# Tuning a minibinder against a STAS/SEC14 domain-containing protein

The target, from Croceivirga radicis: MLVLKRYIGLIKARSSMAFTINWLDSGVYVNHYGDVWVSDIHKTDNLLYGDERFNSISFQIYDMTGLEKVFEGEKEIKTVVGYDMGATFWKNKMKVAVVSDNNPMVEELYHVYKEGMAHTSWEINLFKTLEEAKSWCGSLKANFLDQ

The starting design, a 94-residue minibinder: GEEEKEELKKAIIKARQQLFSLPMELVVPGAENKTREEILDIFDRLADLIAAFDPELAEEARERYNQAETKQEMADVIIEFIKRFAEVMQEMLQ

This is the structural model for those sequences.
Amino acid sequence: MLVLKRYIGLIKARSSMAFTINWLDSGVYVNHYGDVWVSDIHKTDNLLYGDERFNSISFQIYDMTGLEKVFEGEKEIKTVVGYDMGATFWKNKMKVAVVSDNNPMVEELYHVYKEGMAHTSWEINLFKTLEEAKSWCGSLKANFLDQ
Amino acid sequence: GEEEKEELKKAIIKARQQLFSLPMELVVPGAENKTREEILDIFDRLADLIAAFDPELAEEARERYNQAETKQEMADVIIEFIKRFAEVMQEMLQ
């Protein structure tokens, strides 16, 4: 009974939105926060690839600084890798920045993702601050994330 | 007119979304660990998707797939035609 109650509680928590997507002139900013499943990252990819604005961006910033817990792991990241590999056939030039400040759960998943994408044309990097990510993406002068 | 052009754009973006999911199925698990029937199912879905937009390209894909002898060759055909269909769809949007 206690195990079932915890499982039901996890299902309810997963049903709430744990990310936002902000489209920019040359890129997209995705903020993942709170308790996040790796399959939610796959869901954000699906939303980006189903949007016509994907045609015109040159960077994606995934802000993970607001994560509290990450559920799911390497198997699910490999699914994200496969989906993003498909996208590289459409858009052969892209910068993907992950932002996380010494979160070992994020770093572990990042390394699996980067390794899986290593043979693609996309550039994948991890930064401790959003400012570093913006600089790398060529968007230092854009005030798109000042909320 | 403009209505048909907007409907084509929506159809292409929906097809793109489906197309991007196909490499995932080839790499989890990889082709070496799939049956020929599993690889054929992925190919058939690709070919049907192409046929809705470019029936001649779909026929070419089927001819190339039928010539493939190994599972790796079949997977290579799938990846090649994913790339070629992505190019076709991008040209349609221009």

The site is mostly helical, running from the target's H42 to N55 and from its K78 to W90. The binder's helix 1 lies across both stretches, while its helix 4 meets the target's aromatic F89 and W90.

Nothing is measured in a lab: structures and outcomes alike are computed predictions. Each round is compared with the baseline, the best design so far. Swapped residues are always the binder's, and the residues they touch are the target's.

## Helix 1 and its neighbours

Q: Round 1 swaps M to E at position 24 and V to L at position 27, late in helix 1. M24 rests against H42, T79 and G82, while V27 grazes G82 and M85. What happens?

A: The pair scores above the start and becomes the baseline. E24 hydrogen-bonds to H42 while still touching T79 and G82, and L27 settles against M85. A polar partner for the histidine or a longer hydrophobic reach could be responsible.

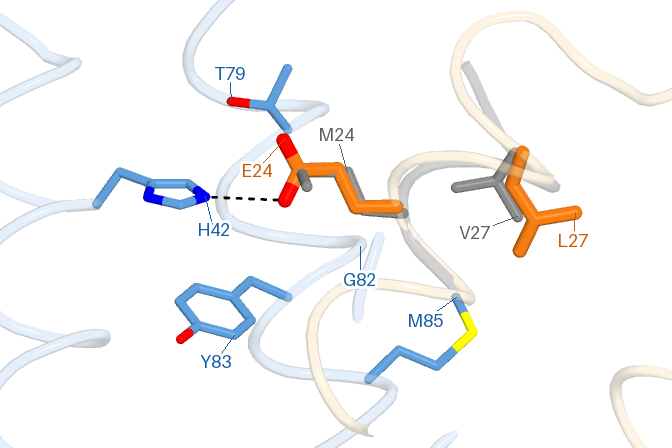
M to E at 24 and V to L at 27 near the target's H42 and M85, with old side chains gray, new ones orange and target residues blue. Each close-up shows one of several predicted models, with close polar atoms joined by dashes; the text goes by what most predictions agree on, which may be fewer bonds.

Q: Round 2 tries R to D at 16, Q to Y at 17 and E to D at 24. R16 hydrogen-bonds to N55 and the backbone of Y49 and D51, Q17 to N46, and E24 to H42. How does it fare?

A: It scores far below the baseline, with no reliable placement on the target. Aspartate lacks arginine's reach and hydrogen-bond donors, a plausible cause, though all three swaps disturb polar contacts.

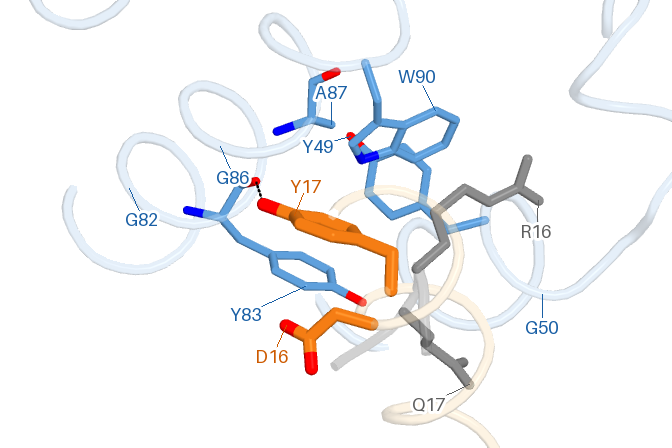
R to D at 16 and Q to Y at 17, with the target's Y49, Y83 and W90.

Q: What about R to L at 16 with Q to E at 90, in round 3? Besides its hydrogen bonds, R16 leans on F54 and W90. Q90, in helix 4, touches W90 and bonds to its backbone.

A: The predicted loss is large, and the binder's position is uncertain. Neither new side chain can donate a hydrogen bond, which may matter opposite backbone carbonyls.

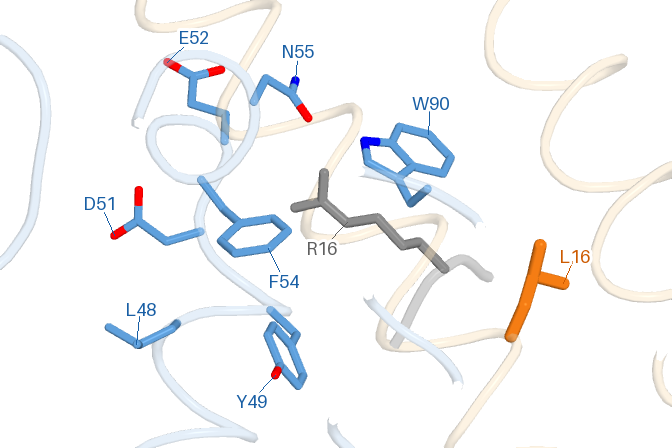
R to L at 16, overlaid on the baseline's pose, near the target's Y49, D51 and N55.

Q: Round 4 swaps Q to G at 17 and Q to F at 90. These glutamines bond to N46 and the W90 backbone, respectively. What follows?

A: The modelled interface deteriorates sharply, leaving no trustworthy arrangement. Both amide groups are gone, and glycine may also loosen helix 1.

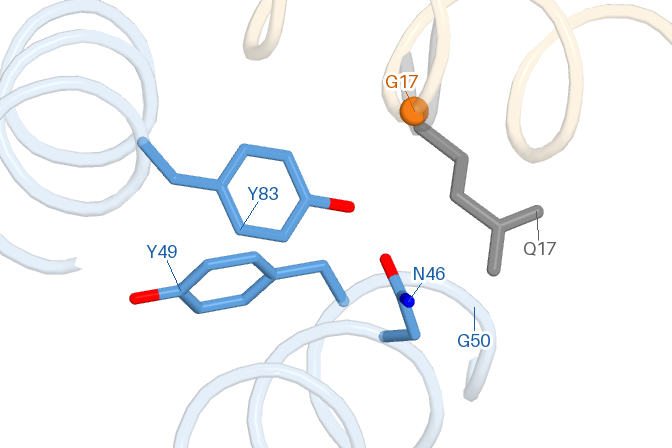
Q to G at 17, beside the target's N46, Y49 and G50.

Q: Round 5 makes L to Q at 27, which lies against M85, and A to D at 86, a helix 4 residue touching F89. Which way does it go?

A: It scores far below the baseline and finds no clear placement. Both swaps put polar groups against hydrophobic side chains, and burying aspartate's charge is probably costly.

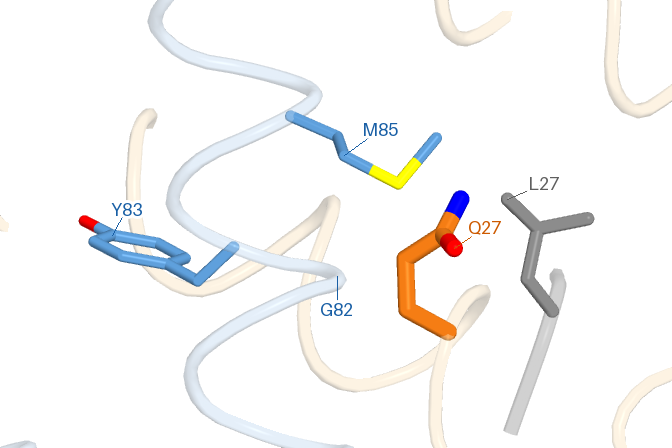
L to Q at 27, near the target's G82, Y83 and M85.

Q: Round 6 returns to the glutamines facing N46 and W90, with Q to N at 17 and Q to M at 90. What is the effect?

A: A large predicted loss. The shorter N17 leaves N46 and bonds to Y83, while M90 touches W90 without a hydrogen bond. Giving up the original bonds likely outweighs the new one.

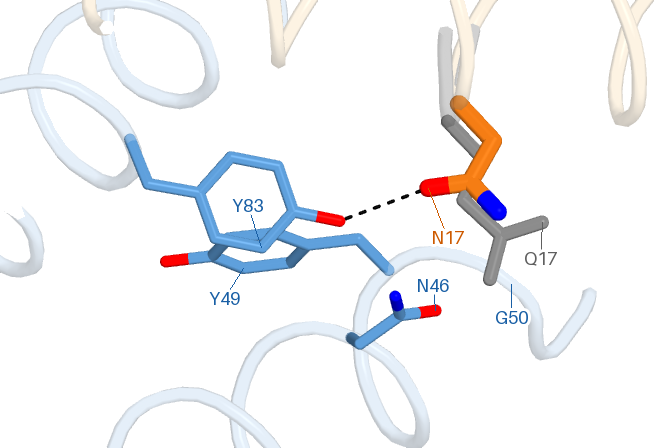
Q to N at 17, with the target's N46 and Y83.

## Along the target's T79 to W90

Q: Round 7 combines P to K at 23, Q to M at 90 and L to F at 93. P23 in helix 1 sits on G86, and the other two meet W90. How does this compare?

A: It scores far below the baseline, with no dependable model of the complex. Lysine may crowd the surface at G86, but the swaps around W90 are suspects too.

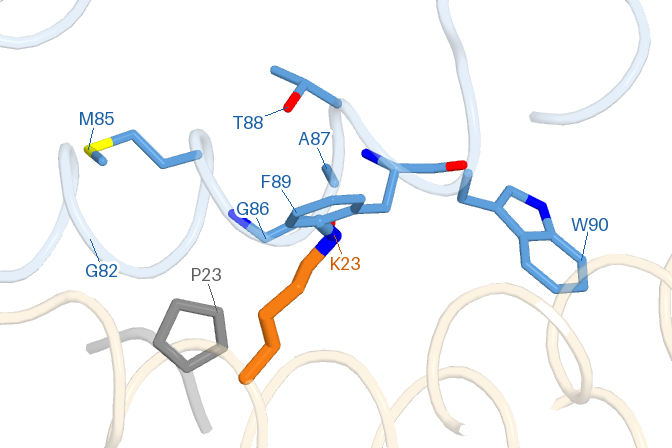
P to K at 23, near the target's M85, G86 and F89.

Q: Round 8 swaps E to D at 24 and Q to I at 90, where the old side chains bond to H42 and the W90 backbone. What results?

A: The modelled interface deteriorates greatly. D24 keeps the charge but touches only T79, apparently too short to reach H42. I90 lies against W90 but cannot make glutamine's bond.

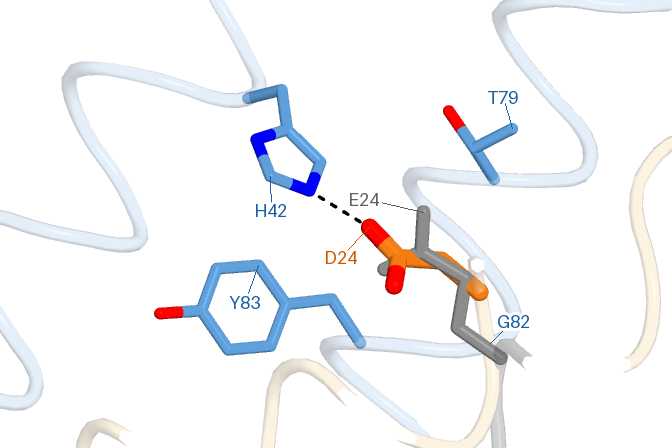
E to D at 24, with the target's H42, T79 and G82.

Q: Round 9 brings P to T at 23, L to F at 27 and Q to N at 90. The old residues contact G86, M85 and W90, respectively. What do you expect?

A: A predicted gain, and all three swaps enter the baseline. T23 hydrogen-bonds to the backbone of G82 and G86 and touches F89. Glycines leave backbone accessible, which probably suits a small polar residue. F27 stays on M85, N90 bonds to both backbone and side chain of W90, and the binder's E24 gains a backbone bond to G82. No swap can be credited alone.

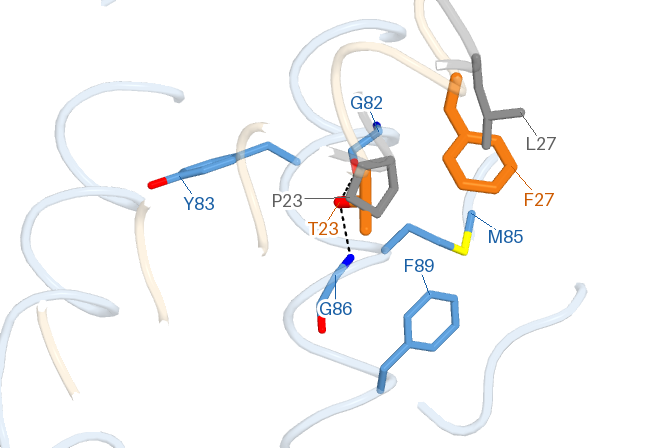
P to T at 23 and L to F at 27, with the target's G82, M85, G86 and F89.

Q: Round 10 tries F to Y at 20, E to S at 24 and F to L at 27. F20, in helix 1, nestles among Y49, Y83, G86, A87 and W90; E24 bonds to H42; F27 covers M85. What happens?

A: It scores far below the baseline, and no convincing complex emerges. Tyrosine's hydroxyl may not fit the hydrophobic pocket, and serine is probably too short for H42.

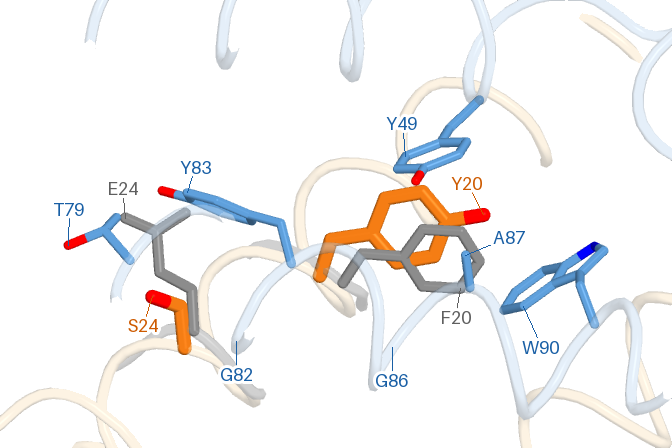
F to Y at 20 and E to S at 24, with the target's Y49, T79, Y83 and W90.

Q: Round 11 changes helix 4, with A to I at 86 and N to Q at 90. A86 now touches W90, and N90 hydrogen-bonds to it. Where does this land?

A: The modelled interface improves, and both swaps carry forward. I86 spans F89 and W90, while Q90 keeps the backbone bond but not the side-chain one. Fuller hydrophobic cover of the rings is a likely reason, though it is not tested alone.

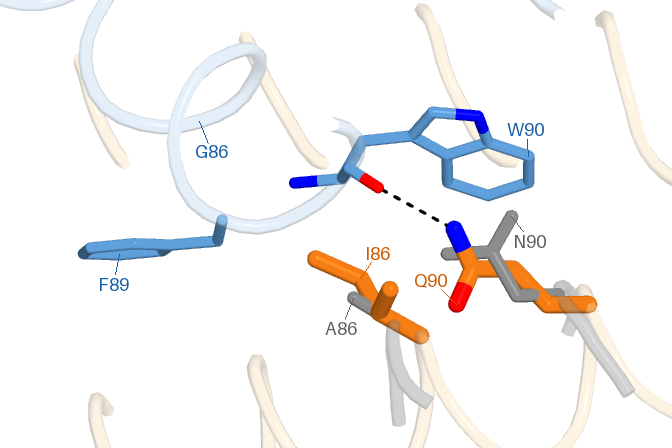
A to I at 86 and N to Q at 90, beside the target's F89 and W90.

Q: Round 12 restores two starting residues, with E to M at 24 and F to V at 27. E24 bonds to H42, and F27 now reaches M85 and F89. What is the result?

A: It scores about level, so the baseline stays. M24 touches T79, G82 and Y83, and V27 meets G82 and M85. The H42 bond and the backbone bonds made by the binder's T23 disappear, so the contacts do not explain the tie.

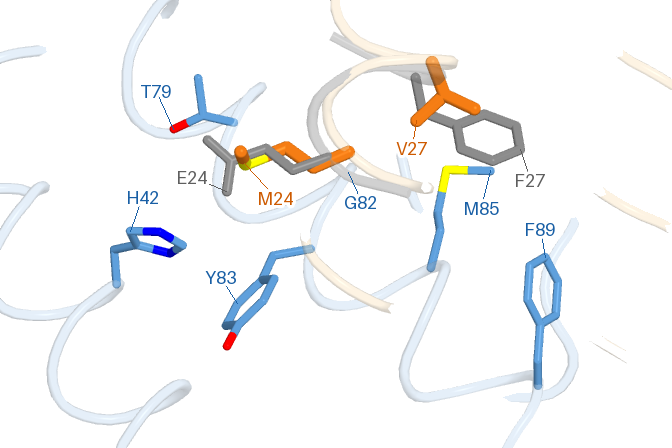
E to M at 24 and F to V at 27, with the target's H42, G82 and M85.

## Across the face of helix 1

Q: Round 13 swaps Q to N at 17 and F to L at 20. Q17 bonds to N46's backbone and side chain, and F20 fills the pocket between Y49 and W90. How does it do?

A: It scores below the baseline. N17 keeps only the backbone bond to N46 and adds one to Y83. L20 stays in the pocket but loses W90. Both replacements may simply be too small.

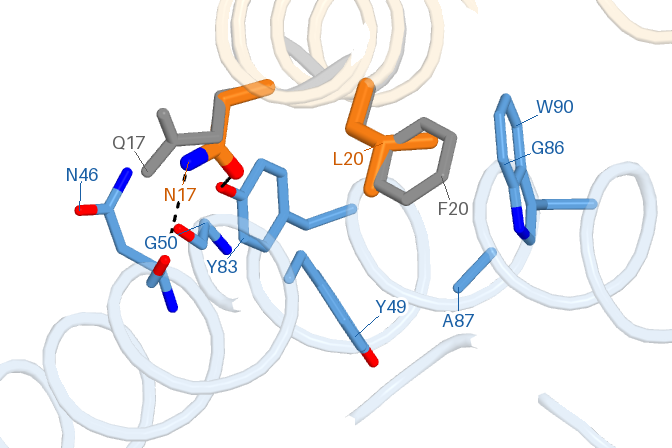
Q to N at 17 and F to L at 20, with the target's N46, Y49, Y83 and W90.

Q: Round 14 makes E to Q at 24, I to N at 86 and M to L at 89. E24 pairs with H42, I86 covers F89 and W90, and M89 in helix 4 touches W90. What follows?

A: A large predicted loss, with the binder's placement unresolved. Polar asparagine against the rings is a possible culprit, echoing aspartate there in round 5.

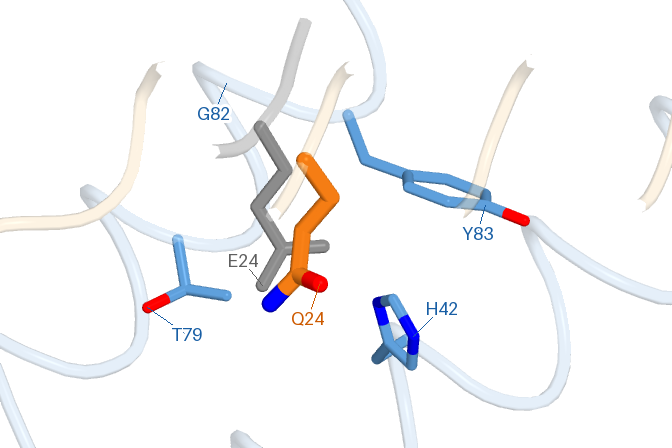
E to Q at 24, near the target's H42, T79 and Y83.

Q: Round 15 tries K to N at 9, T to N at 23 and K to W at 83. K9, early in helix 1, forms a salt bridge with E52; T23 bonds to G82 and G86; K83 in helix 4 lies on F89. What is the effect?

A: The modelled interface deteriorates. N9 makes no lasting contact, N23 loses F89 and the G86 bond, and W83 still touches F89. The missing salt bridge and looser fit around F89 may both contribute.

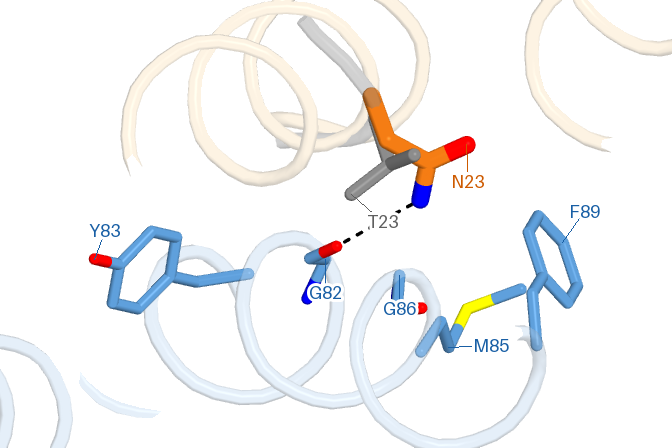
T to N at 23, with the target's G82, G86 and F89.

Q: Round 16 pairs Q to Y at 17 with E to Q at 24, replacing the partners of N46 and H42. How does it compare?

A: It scores far below the baseline. Q24 still bonds to H42 and adds a bond to the T79 backbone, whereas Y17 merely rests on N46. That points toward position 17, without proving it.

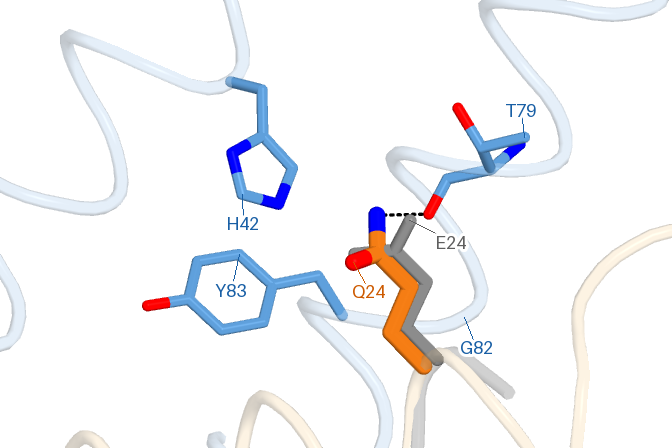
E to Q at 24, with the target's H42, T79, G82 and Y83.

Q: Round 17 swaps R to I at 16, Q to K at 17 and V to Y at 28. R16 bonds to Y49, D51 and N55, Q17 bonds to N46, and V28, in the loop after helix 1, touches T79. What happens?

A: The predicted loss is large, and no reliable complex forms. Isoleucine's side chain cannot hydrogen-bond, and lysine cannot both donate and accept as glutamine does, so the polar network probably breaks.

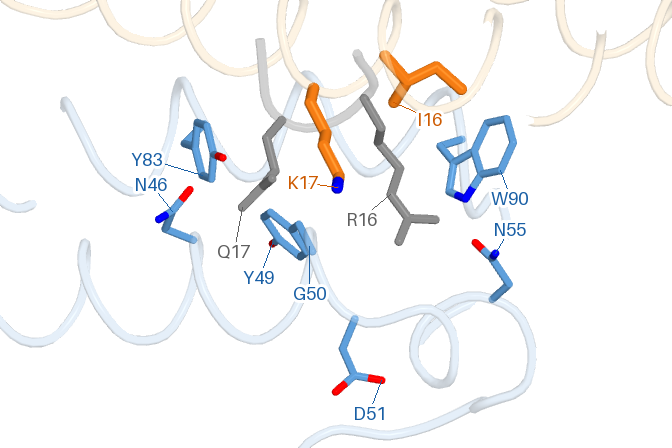
R to I at 16 and Q to K at 17, with the target's N46, Y49, D51 and N55.

## What the target wants

The best design comes from round 11 and scores far above the start, with a confidently predicted interface. Its net swaps are P to T at 23, M to E at 24, V to F at 27 and A to I at 86.

Its sequence: GEEEKEELKKAIIKARQQLFSLTEELFVPGAENKTREEILDIFDRLADLIAAFDPELAEEARERYNQAETKQEMADVIIEFIKRFIEVMQEMLQ

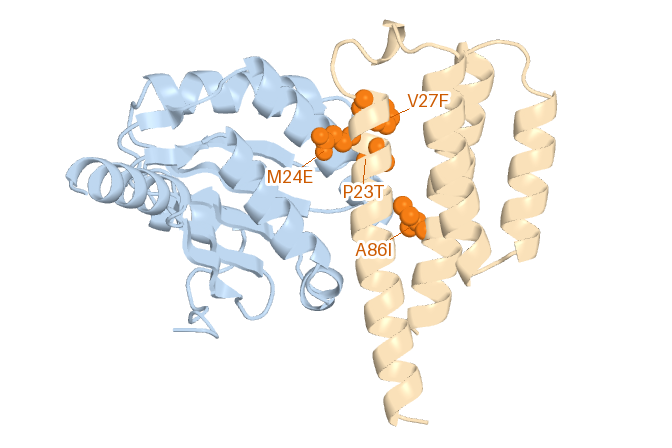
The final complex, with the target pale blue, the binder pale orange and side chains that differ from the start as orange spheres.

Every round combines swaps, so single-position lessons are inferences. In helix 1, the predictions favor R16 and Q17 as long hydrogen-bonding side chains facing the target's N46 to N55, and F20 in the pocket lined by the target's Y49, Y83 and W90. They also favor a small polar T23 over the target's glycines and a positive K9 opposite its E52. Binder positions 24 and 27 allow some choice: glutamate with phenylalanine and methionine with valine fare alike.

In helix 4, the predictions favor hydrophobic cover for the target's F89 and W90, including I86, and an amide at 90, glutamine or asparagine, that bonds to the W90 backbone. They argue against replacing the binder's R16, Q17 or F20, shortening position 24 to aspartate or serine, putting polar groups at 27 or 86, and losing the hydrogen-bond donor at 90.